Biochemist: The target is a bacterial dUTP diphosphatase, with this sequence: MERIAIFEKVTENRFLNDGGKNYNNIVLPKRATAGSAGYDFFASSDIEIKAHSDLIVPTGIRAKIDSGWVLCIFPRSGLGFKYGLSLKNTVGVIDADYYFSDNEGHIMIKLTNNSESDIFISQGKAFSQGIFLQFGITENDSATERRSGGFGSTDKG

The starting minibinder is: GEITLRLLDEGQVEIYDPDTGEILTLDASIEEDDDGTRFLDVKIPVPPEEFDENLLMALVRAGFEVIRETENGQVFLFIDLDDSQ

The two are predicted to dock like this:
């Protein structure tokens, strides 16, 4: 197993501005066992998703990821996901260059409750998971631009 | 103190509030689905409009994942049996 990423907290100001509430309750994602592929993402505050509602969960987490790797966000087993909780986009994709975005690379997880039931997840429970995956590019790939906090200098190509 | 749950032999759960000493006994069954997830299926003996929201909030504060469902005027709580925190 390779060590290819670092989880960090975003700044408190970033977290609060994105709707976070309990900065000191942020816990970095971690694997449950040495054999697990998934990193659990934990609720920093109680989560309530009413029937037929969406909720954006600000995680307070950013990920610095080595080139050639991607972080994919998946549902986690649990009662809520059994009863109709889902990720809005099915699978979240966190690119390595998202870390350098103007929002500090703040990972936001959008949940959708498609059921007739109300779902309640207490602070401190894992509510989603992330897996690091390797990826390839096409033989004739032409993407050369780099993401930054602003555009790089006068680079034309 | 956080509330606690104690399973009784006769298909009931005892919910204890250590701050008040109050005990609530409700009809319940342990369910297990195909993936081995265990949860408590609790029948609430009042209609939805009489449901005590304080019970729900106390369960969440104690670290439980809770699903509230209403079917034909009957309120059910599904409470995960995984460790809180």
């Amino acid at each position: 197993m390779e060590r290819i990423a670092i989880f960090e907290k975003v700044t408190e100001n970033r977290f609060l501005n994105d709707g976070g509430k309990n900065y000191n309750n942020i816990v970095l994602p971690k694997r449950a066992t040495a054999g697990s592929a998934g990193y659990d993402f934990f609720a920093s505050s109680d989560i309530e998703i009413k029937a037929h509602s969406d909720l954006i969960v600000p995680t307070g987490i950013r990920a610095k990821i080595d080139s050639g790797w991607v972080l994919c966000i998946f549902p986690r087993s649990g009662l809520g996901f059994k009863y109709g909780l889902s990720l809005k986009n099915t699978v979240g994709v966190i690119d390595a260059d998202y870390y350098f975005s103007d929002n500090e690379g703040h990972i936001m997880i959008k949940l959708t409750n498609n059921s007739e039931s109300d779902i309640f997840i207490s602070q401190g429970k894992a509510f989603s998971q992330g897996i690091f995956l390797q990826f390839g590019i096409t033989e004739n790939d032409s993407a050369t631009e780099r993401r930054s906090g602003g555009f790089g200098s006068t680079d034309k190509g | 103190g956080e509330i606690t749950l104690r399973l009784l032999d006769e298909g009931q759960v005892e919910i204890y509030d250590p701050d008040t000493g109050e005990i609530l006994t409700l009809d319940a069954s342990i369910e297990e689905d195909d993936d081995g997830t265990r949860f408590l299926d609790v029948k609430i003996p009042v209609p939805p409009e009489e449901f005590d929201e304080n019970l729900l909030m106390a369960l969440v504060r104690a670290g439980f994942e809770v699903i509230r469902e209403t079917e034909n005027g009957q309120v059910f709580l599904f409470i995960d049996l995984d460790d809180s925190q």

All structures and binding effects discussed here are computed predictions, not measurements.

Does the candidate with binder substitutions Leu56→Gln, Ile67→Asn and Asp83→Gln have reduced affinity?

Structural biologist: Yes, predicted affinity falls. Originally, Leu56 rests against target Phe120, Ile67 against target Leu79, Tyr83 and Ile119, and Asp83 grazes target Lys125. The candidate cannot be placed reliably. Putting polar amides on greasy surfaces is a plausible cause, though no substitution is isolated.

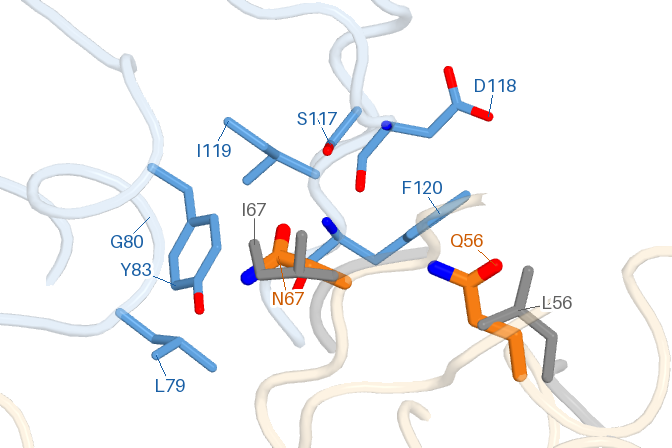
Ile67→Asn and Leu56→Gln overlaid on the earlier pose near target Leu79, Tyr83 and Phe120, with old side chains gray, new ones orange and target residues blue. In every panel, a dashed line is a polar contact in that particular model; the text follows the consensus of the predictions, so the two can differ.

Biochemist: Any binding benefit from Asp33→Ser with Leu56→Phe?

Structural biologist: None; the pair is a predicted liability. Serine cannot keep the salt bridge from Asp33, in the binder's third strand, to target Lys82. Phenylalanine, in the first helix, may crowd target Phe120. Without a dependable pose, either explanation is an inference.

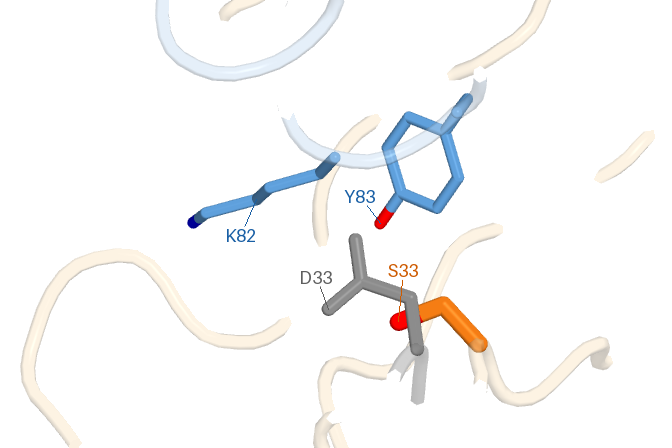
Asp33→Ser beside target Lys82 and Tyr83.

Biochemist: I'm tempted to drop Glu65→Asp with Ile67→Val. Would I miss a better binder?

Structural biologist: Yes, keep it; predicted binding is far better, and it becomes the running best. Glu65, in a binder loop, touches target Leu79, Ile121 and Lys125 and hydrogen-bonds to the Gly80 backbone. The shorter aspartate leaves Leu79, bonds to the target's Ser122 backbone instead, and forms a salt bridge with Lys125. Val67, in the fifth strand, keeps isoleucine's hydrophobic partners.

Elsewhere, binder Phe78 gains contact with target Leu79, while binder Gly63 and Arg68 lose target Ser122 and Phe120, respectively. Shorter side chains may seat better here, but the credit belongs to the pair.

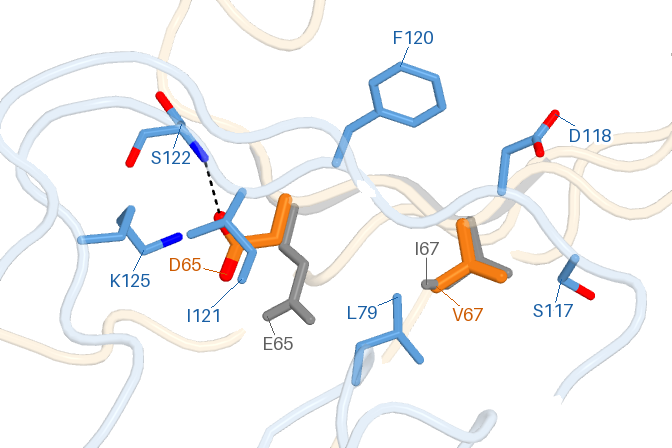
Glu65→Asp and Ile67→Val with target Leu79, Ile121, Ser122 and Lys125.

Biochemist: Does Arg61→Ala reduce that design's affinity?

Structural biologist: Yes, sharply, in the prediction. Arg61, in the binder's first helix, only brushes target Asp46, and the alanine version has no trustworthy pose. So faint a contact doesn't explain the loss.

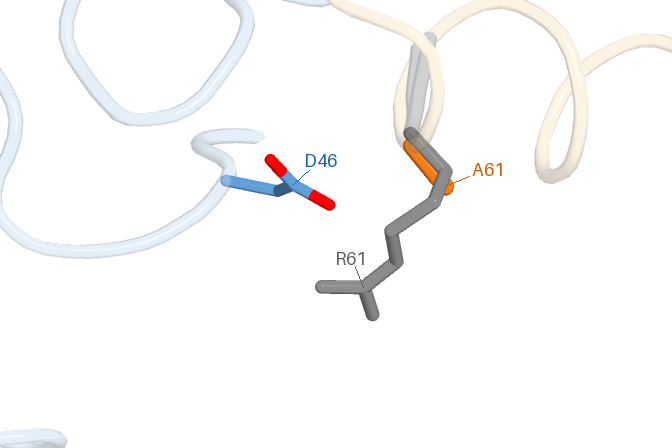
Arg61→Ala overlaid on the earlier pose near target Asp46.

Biochemist: Is there any benefit from Glu69→Asp?

Structural biologist: None; it is a large predicted liability. Glu69, in the binder's fifth strand, hydrogen-bonds to target Ser117. Aspartate keeps the charge but is one methylene shorter, so reach may matter, although its placement is uncertain.

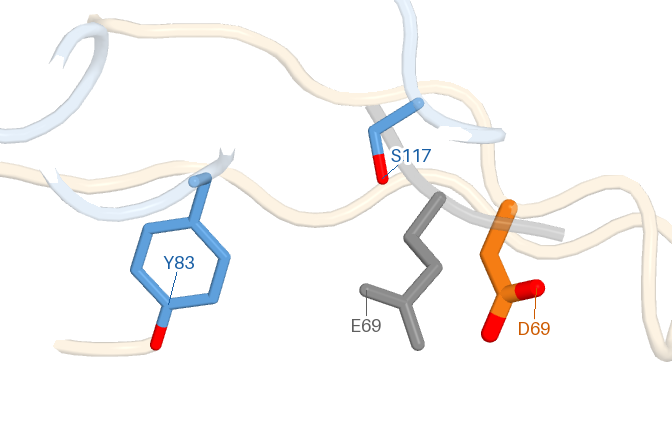
Glu69→Asp overlaid on the earlier pose near target Tyr83 and Ser117.

Biochemist: Would dropping Asp80→Gly from the panel mean missing a better binder?

Structural biologist: No, drop it; modelled binding declines. Asp80, in the binder's sixth strand, lies against target Leu79, which glycine hardly reaches. Binder Asp65 also stops packing against target Lys125. Removing the side chain probably loosens this patch, and glycine tends to destabilize strands.

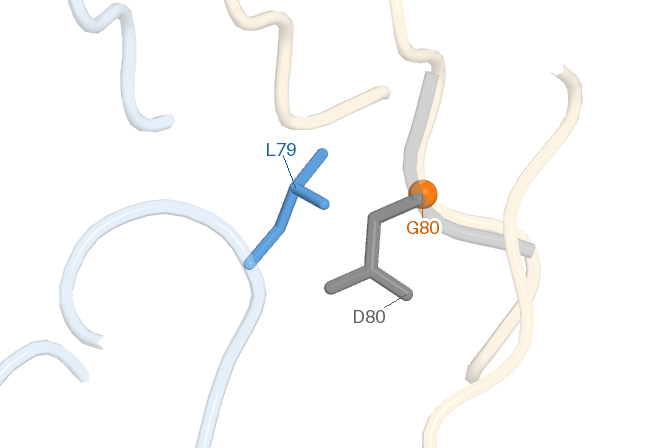
Asp80→Gly beside target Leu79.

Biochemist: Do Val60→Ile, Asp65→Glu and Val67→Lys together lower affinity?

Structural biologist: Yes, computed affinity drops steeply, and no reliable pose emerges. Binder Val60 nestles against target Asp46, Phe120 and Ser122, where isoleucine adds bulk. Glutamate lengthens the side chain that bonds to Ser122, and lysine brings charge to the target's hydrophobic Leu79, Tyr83 and Ile119 patch. Any of these could contribute.

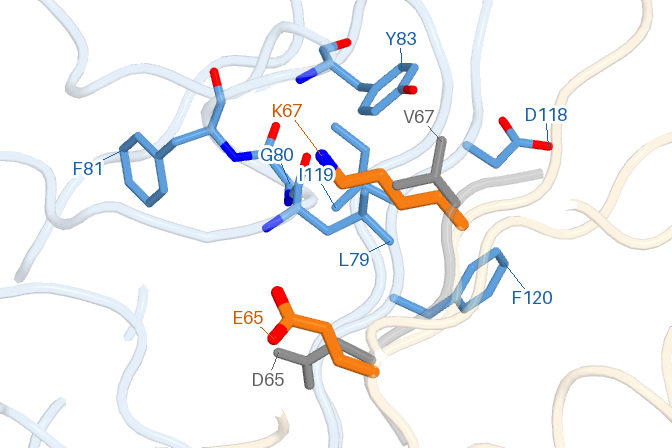
Asp65→Glu and Val67→Lys overlaid on the earlier pose near target Leu79, Tyr83 and Ile119.

Biochemist: Any gain from Leu56→Met, Phe64→Tyr and Arg68→Gln?

Structural biologist: None; expected binding is far worse. In the running best, Leu56 meets target Phe120, Phe64 skims target Ser122, and Arg68 pairs with target Asp118 through both backbone and charge. Glutamine would remove a possible repulsion from target Lys50 but sacrifice that salt bridge. That may be a poor trade, though the new contacts are unresolved.

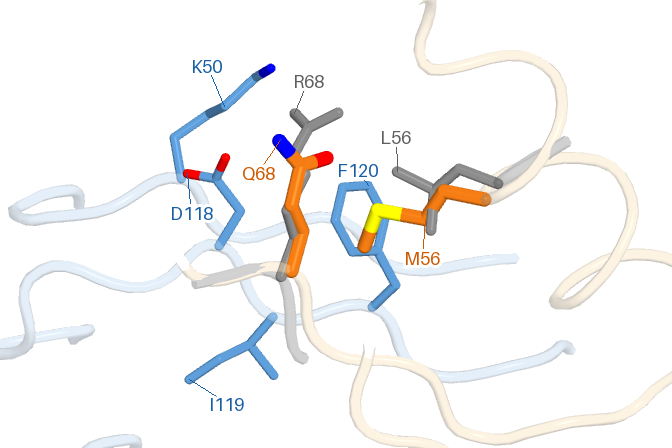
Arg68→Gln and Leu56→Met overlaid on the earlier pose near target Lys50, Asp118 and Phe120.

Biochemist: Suppose I skip Phe39→Tyr with Leu56→Tyr. Am I losing a better binder?

Structural biologist: No, predicted binding declines greatly. Phe39, in the binder's fourth strand, sits against target Leu79 and Tyr83, and Leu56 against target Phe120. Both tyrosines add bulk and a hydroxyl that is costly to bury unpaired, which might explain why no convincing pose appears.

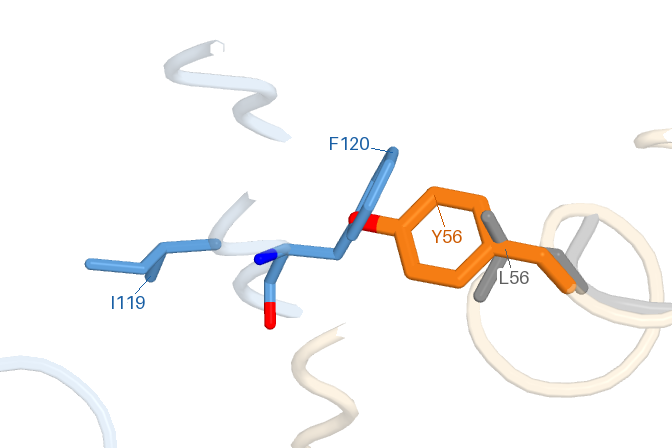
Leu56→Tyr overlaid on the earlier pose near target Ile119 and Phe120.

Biochemist: Do Asp33→Gln, Arg68→Lys and Asp80→Gln weaken binding?

Structural biologist: Yes, the predicted loss is large, and the placement is uncertain. Gln33 lacks the charge to pair with target Lys82. Lys68 stays positive but lacks arginine's forked group for engaging target Asp118, and Gln80 changes the side chain resting on target Leu79. Disrupted salt bridges are a reasonable suspicion.

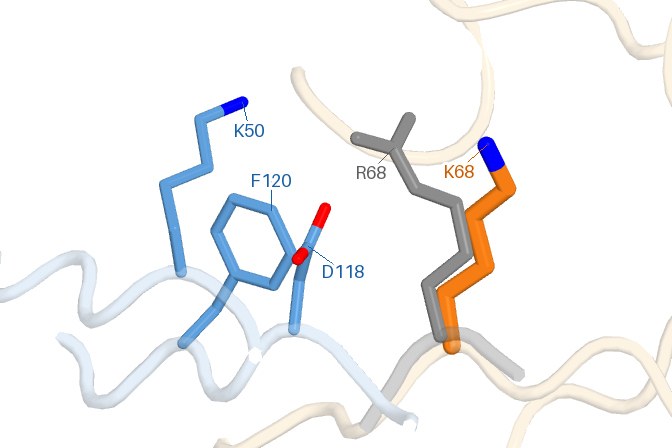
Arg68→Lys with target Lys50, Asp118 and Phe120.

Biochemist: Any benefit from Leu56→Tyr alone?

Structural biologist: None; by itself it is a large predicted liability, with no dependable pose. The space where leucine meets target Phe120 may not accommodate a long, rigid ring. This also means binder Phe39→Tyr need not have caused the earlier pair's decline.

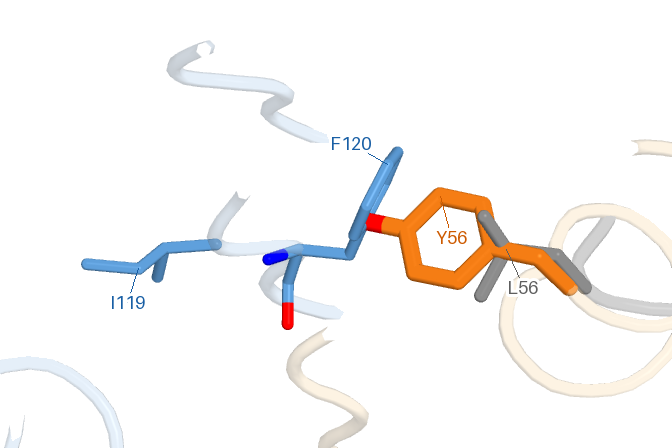
Leu56→Tyr superimposed on the earlier pose beside target Ile119 and Phe120.

Biochemist: I'm tempted to leave out Asp65→Asn. Would I miss a better binder?

Structural biologist: Yes, keep it; it is predicted to bind better and joins Val67 in the running best. Asparagine gives up the salt bridge to target Lys125 but still contacts that residue and Ile121, and bonds to the Ser122 backbone. Binder Met57 also gains contact with target Phe120. I infer that size and hydrogen bonding matter more than charge at position 65.

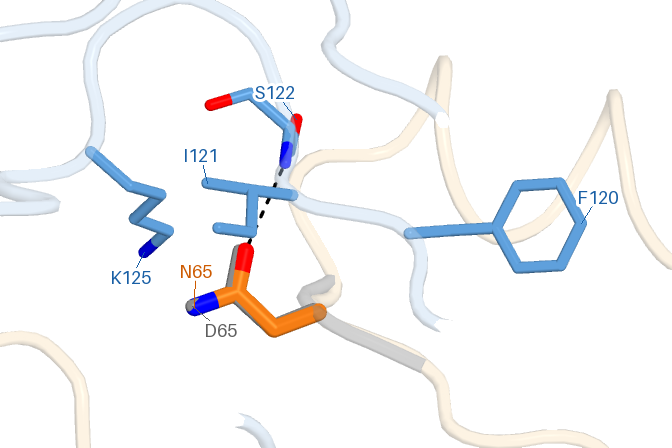
Asp65→Asn with target Phe120, Ile121, Ser122 and Lys125.

Biochemist: Do Glu31→Trp, Leu56→Val and Glu69→Lys reduce affinity?

Structural biologist: No, they raise predicted affinity, and all three enter the running best. Binder position 31, in the third strand, has no persistent target contact before or after. Val56 keeps leucine's contact with target Phe120. Glu69 by now only grazes target Tyr83 and Ser117, and lysine just brushes Ser117.

Elsewhere, binder Thr37 gains a hydrogen bond to target Lys82, Val66 settles against target Phe120, and Asn65 trades target Lys125 for Tyr83. That suggests a subtle reseating, which I can't assign to any one substitution.

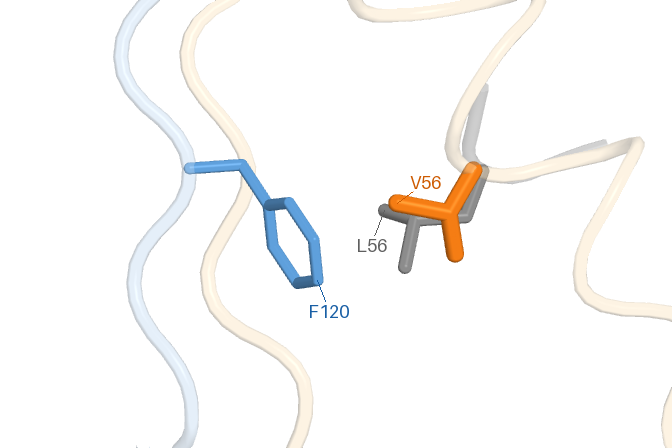
Leu56→Val beside target Phe120.

Biochemist: Any binding benefit from Asp33→Trp, Val60→Phe and Val66→Met?

Structural biologist: None; modelled binding is far worse, with no reliable pose. Tryptophan removes the salt bridge to target Lys82. Both binder valines touch target Phe120 and make backbone hydrogen bonds, Val60 to Ser122 and Val66 to Phe120 itself. Larger side chains could push those backbones apart.

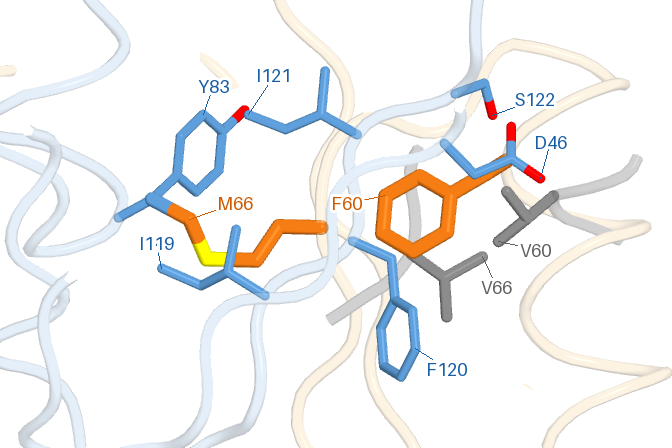
Val60→Phe and Val66→Met with target Asp46, Phe120 and Ser122.

Biochemist: If I drop the candidate with Asp35→Phe, Asp80→Ser and Asp82→Arg, do I miss an improvement?

Structural biologist: No, expected binding falls heavily. In the running best, loop residue Asp35 forms a salt bridge with target Lys82, Asp80 now touches and hydrogen-bonds to target Tyr83, and Asp82 makes a backbone hydrogen bond with target Lys125. The new arrangement is unclear, but phenylalanine cannot pair charges, serine may fall short, and arginine could repel Lys125.

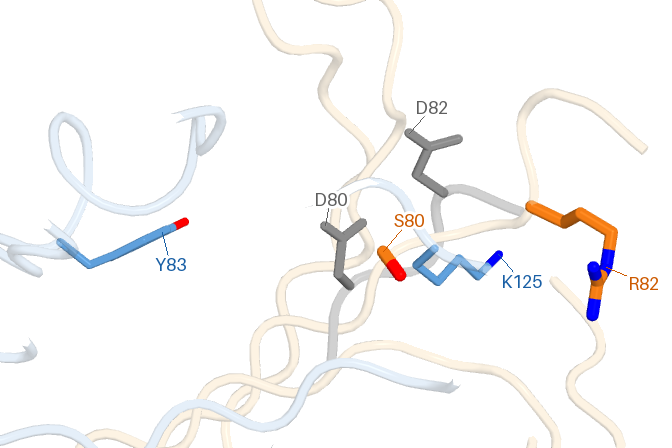
Asp80→Ser and Asp82→Arg with target Tyr83 and Lys125.

Biochemist: Do Arg61→Glu, Asn65→Glu and Asp82→Tyr lower affinity?

Structural biologist: Yes, predicted affinity is far lower, and the candidate can't be placed with confidence. Binder Arg61 has no lasting target contact to explain an effect. Asn65 fits against target Tyr83 and Ile121 while bonding to Ser122, where glutamate may be too long. Tyrosine could disturb the binder loop that meets target Lys125.

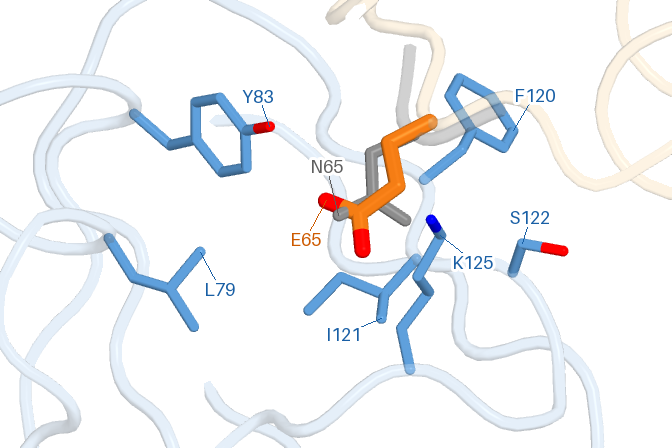
Asn65→Glu overlaid on the earlier pose near target Tyr83, Ile121 and Ser122.

Biochemist: Which design comes out best overall?

Structural biologist: The one carrying Glu31→Trp, Leu56→Val, Glu65→Asn, Ile67→Val and Glu69→Lys. Its interface is confidently modelled, and it is predicted to bind far better than the start.

Its sequence is: GEITLRLLDEGQVEIYDPDTGEILTLDASIWEDDDGTRFLDVKIPVPPEEFDENLVMALVRAGFNVVRKTENGQVFLFIDLDDSQ

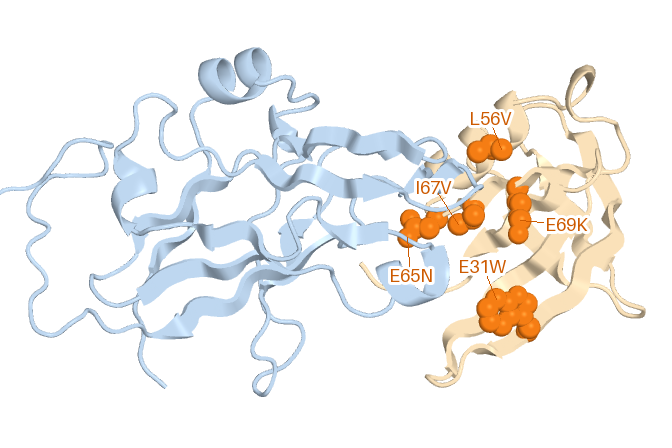
The whole final complex, with the target pale blue, the binder pale orange and side chains that differ from the start as orange spheres.

Biochemist: So what does this target want from a binder?

Structural biologist: The predictions favor a binder strand pairing its backbone with the target's, Val66 to Phe120 and Arg68 to Asp118. Around it they favor nonaromatic hydrophobic side chains: binder Val56, Met57, Val60 and Val66 against target Phe120, and Val67 against target Tyr83, which binder Phe39 also covers. Position 65 does best with a short, neutral hydrogen-bonding side chain, asparagine, facing the target's Ser122 backbone.

They also favor polar partners: binder Asp33, Asp35 and Thr37 for target Lys82, Arg68 for target Asp118, Asp80 for target Tyr83, and backbone bonds from Asp82 and Ser84 to target Lys125.

The clearest things to avoid in the binder, each unfavorable alone in the predictions, are tyrosine at 56, alanine at 61, aspartate at 69 and glycine at 80. Extra bulk at 60 or 66, polar side chains at 67 and losing the salt bridges to target Lys82 or Asp118 also look unfavorable, though that evidence comes only from combined substitutions.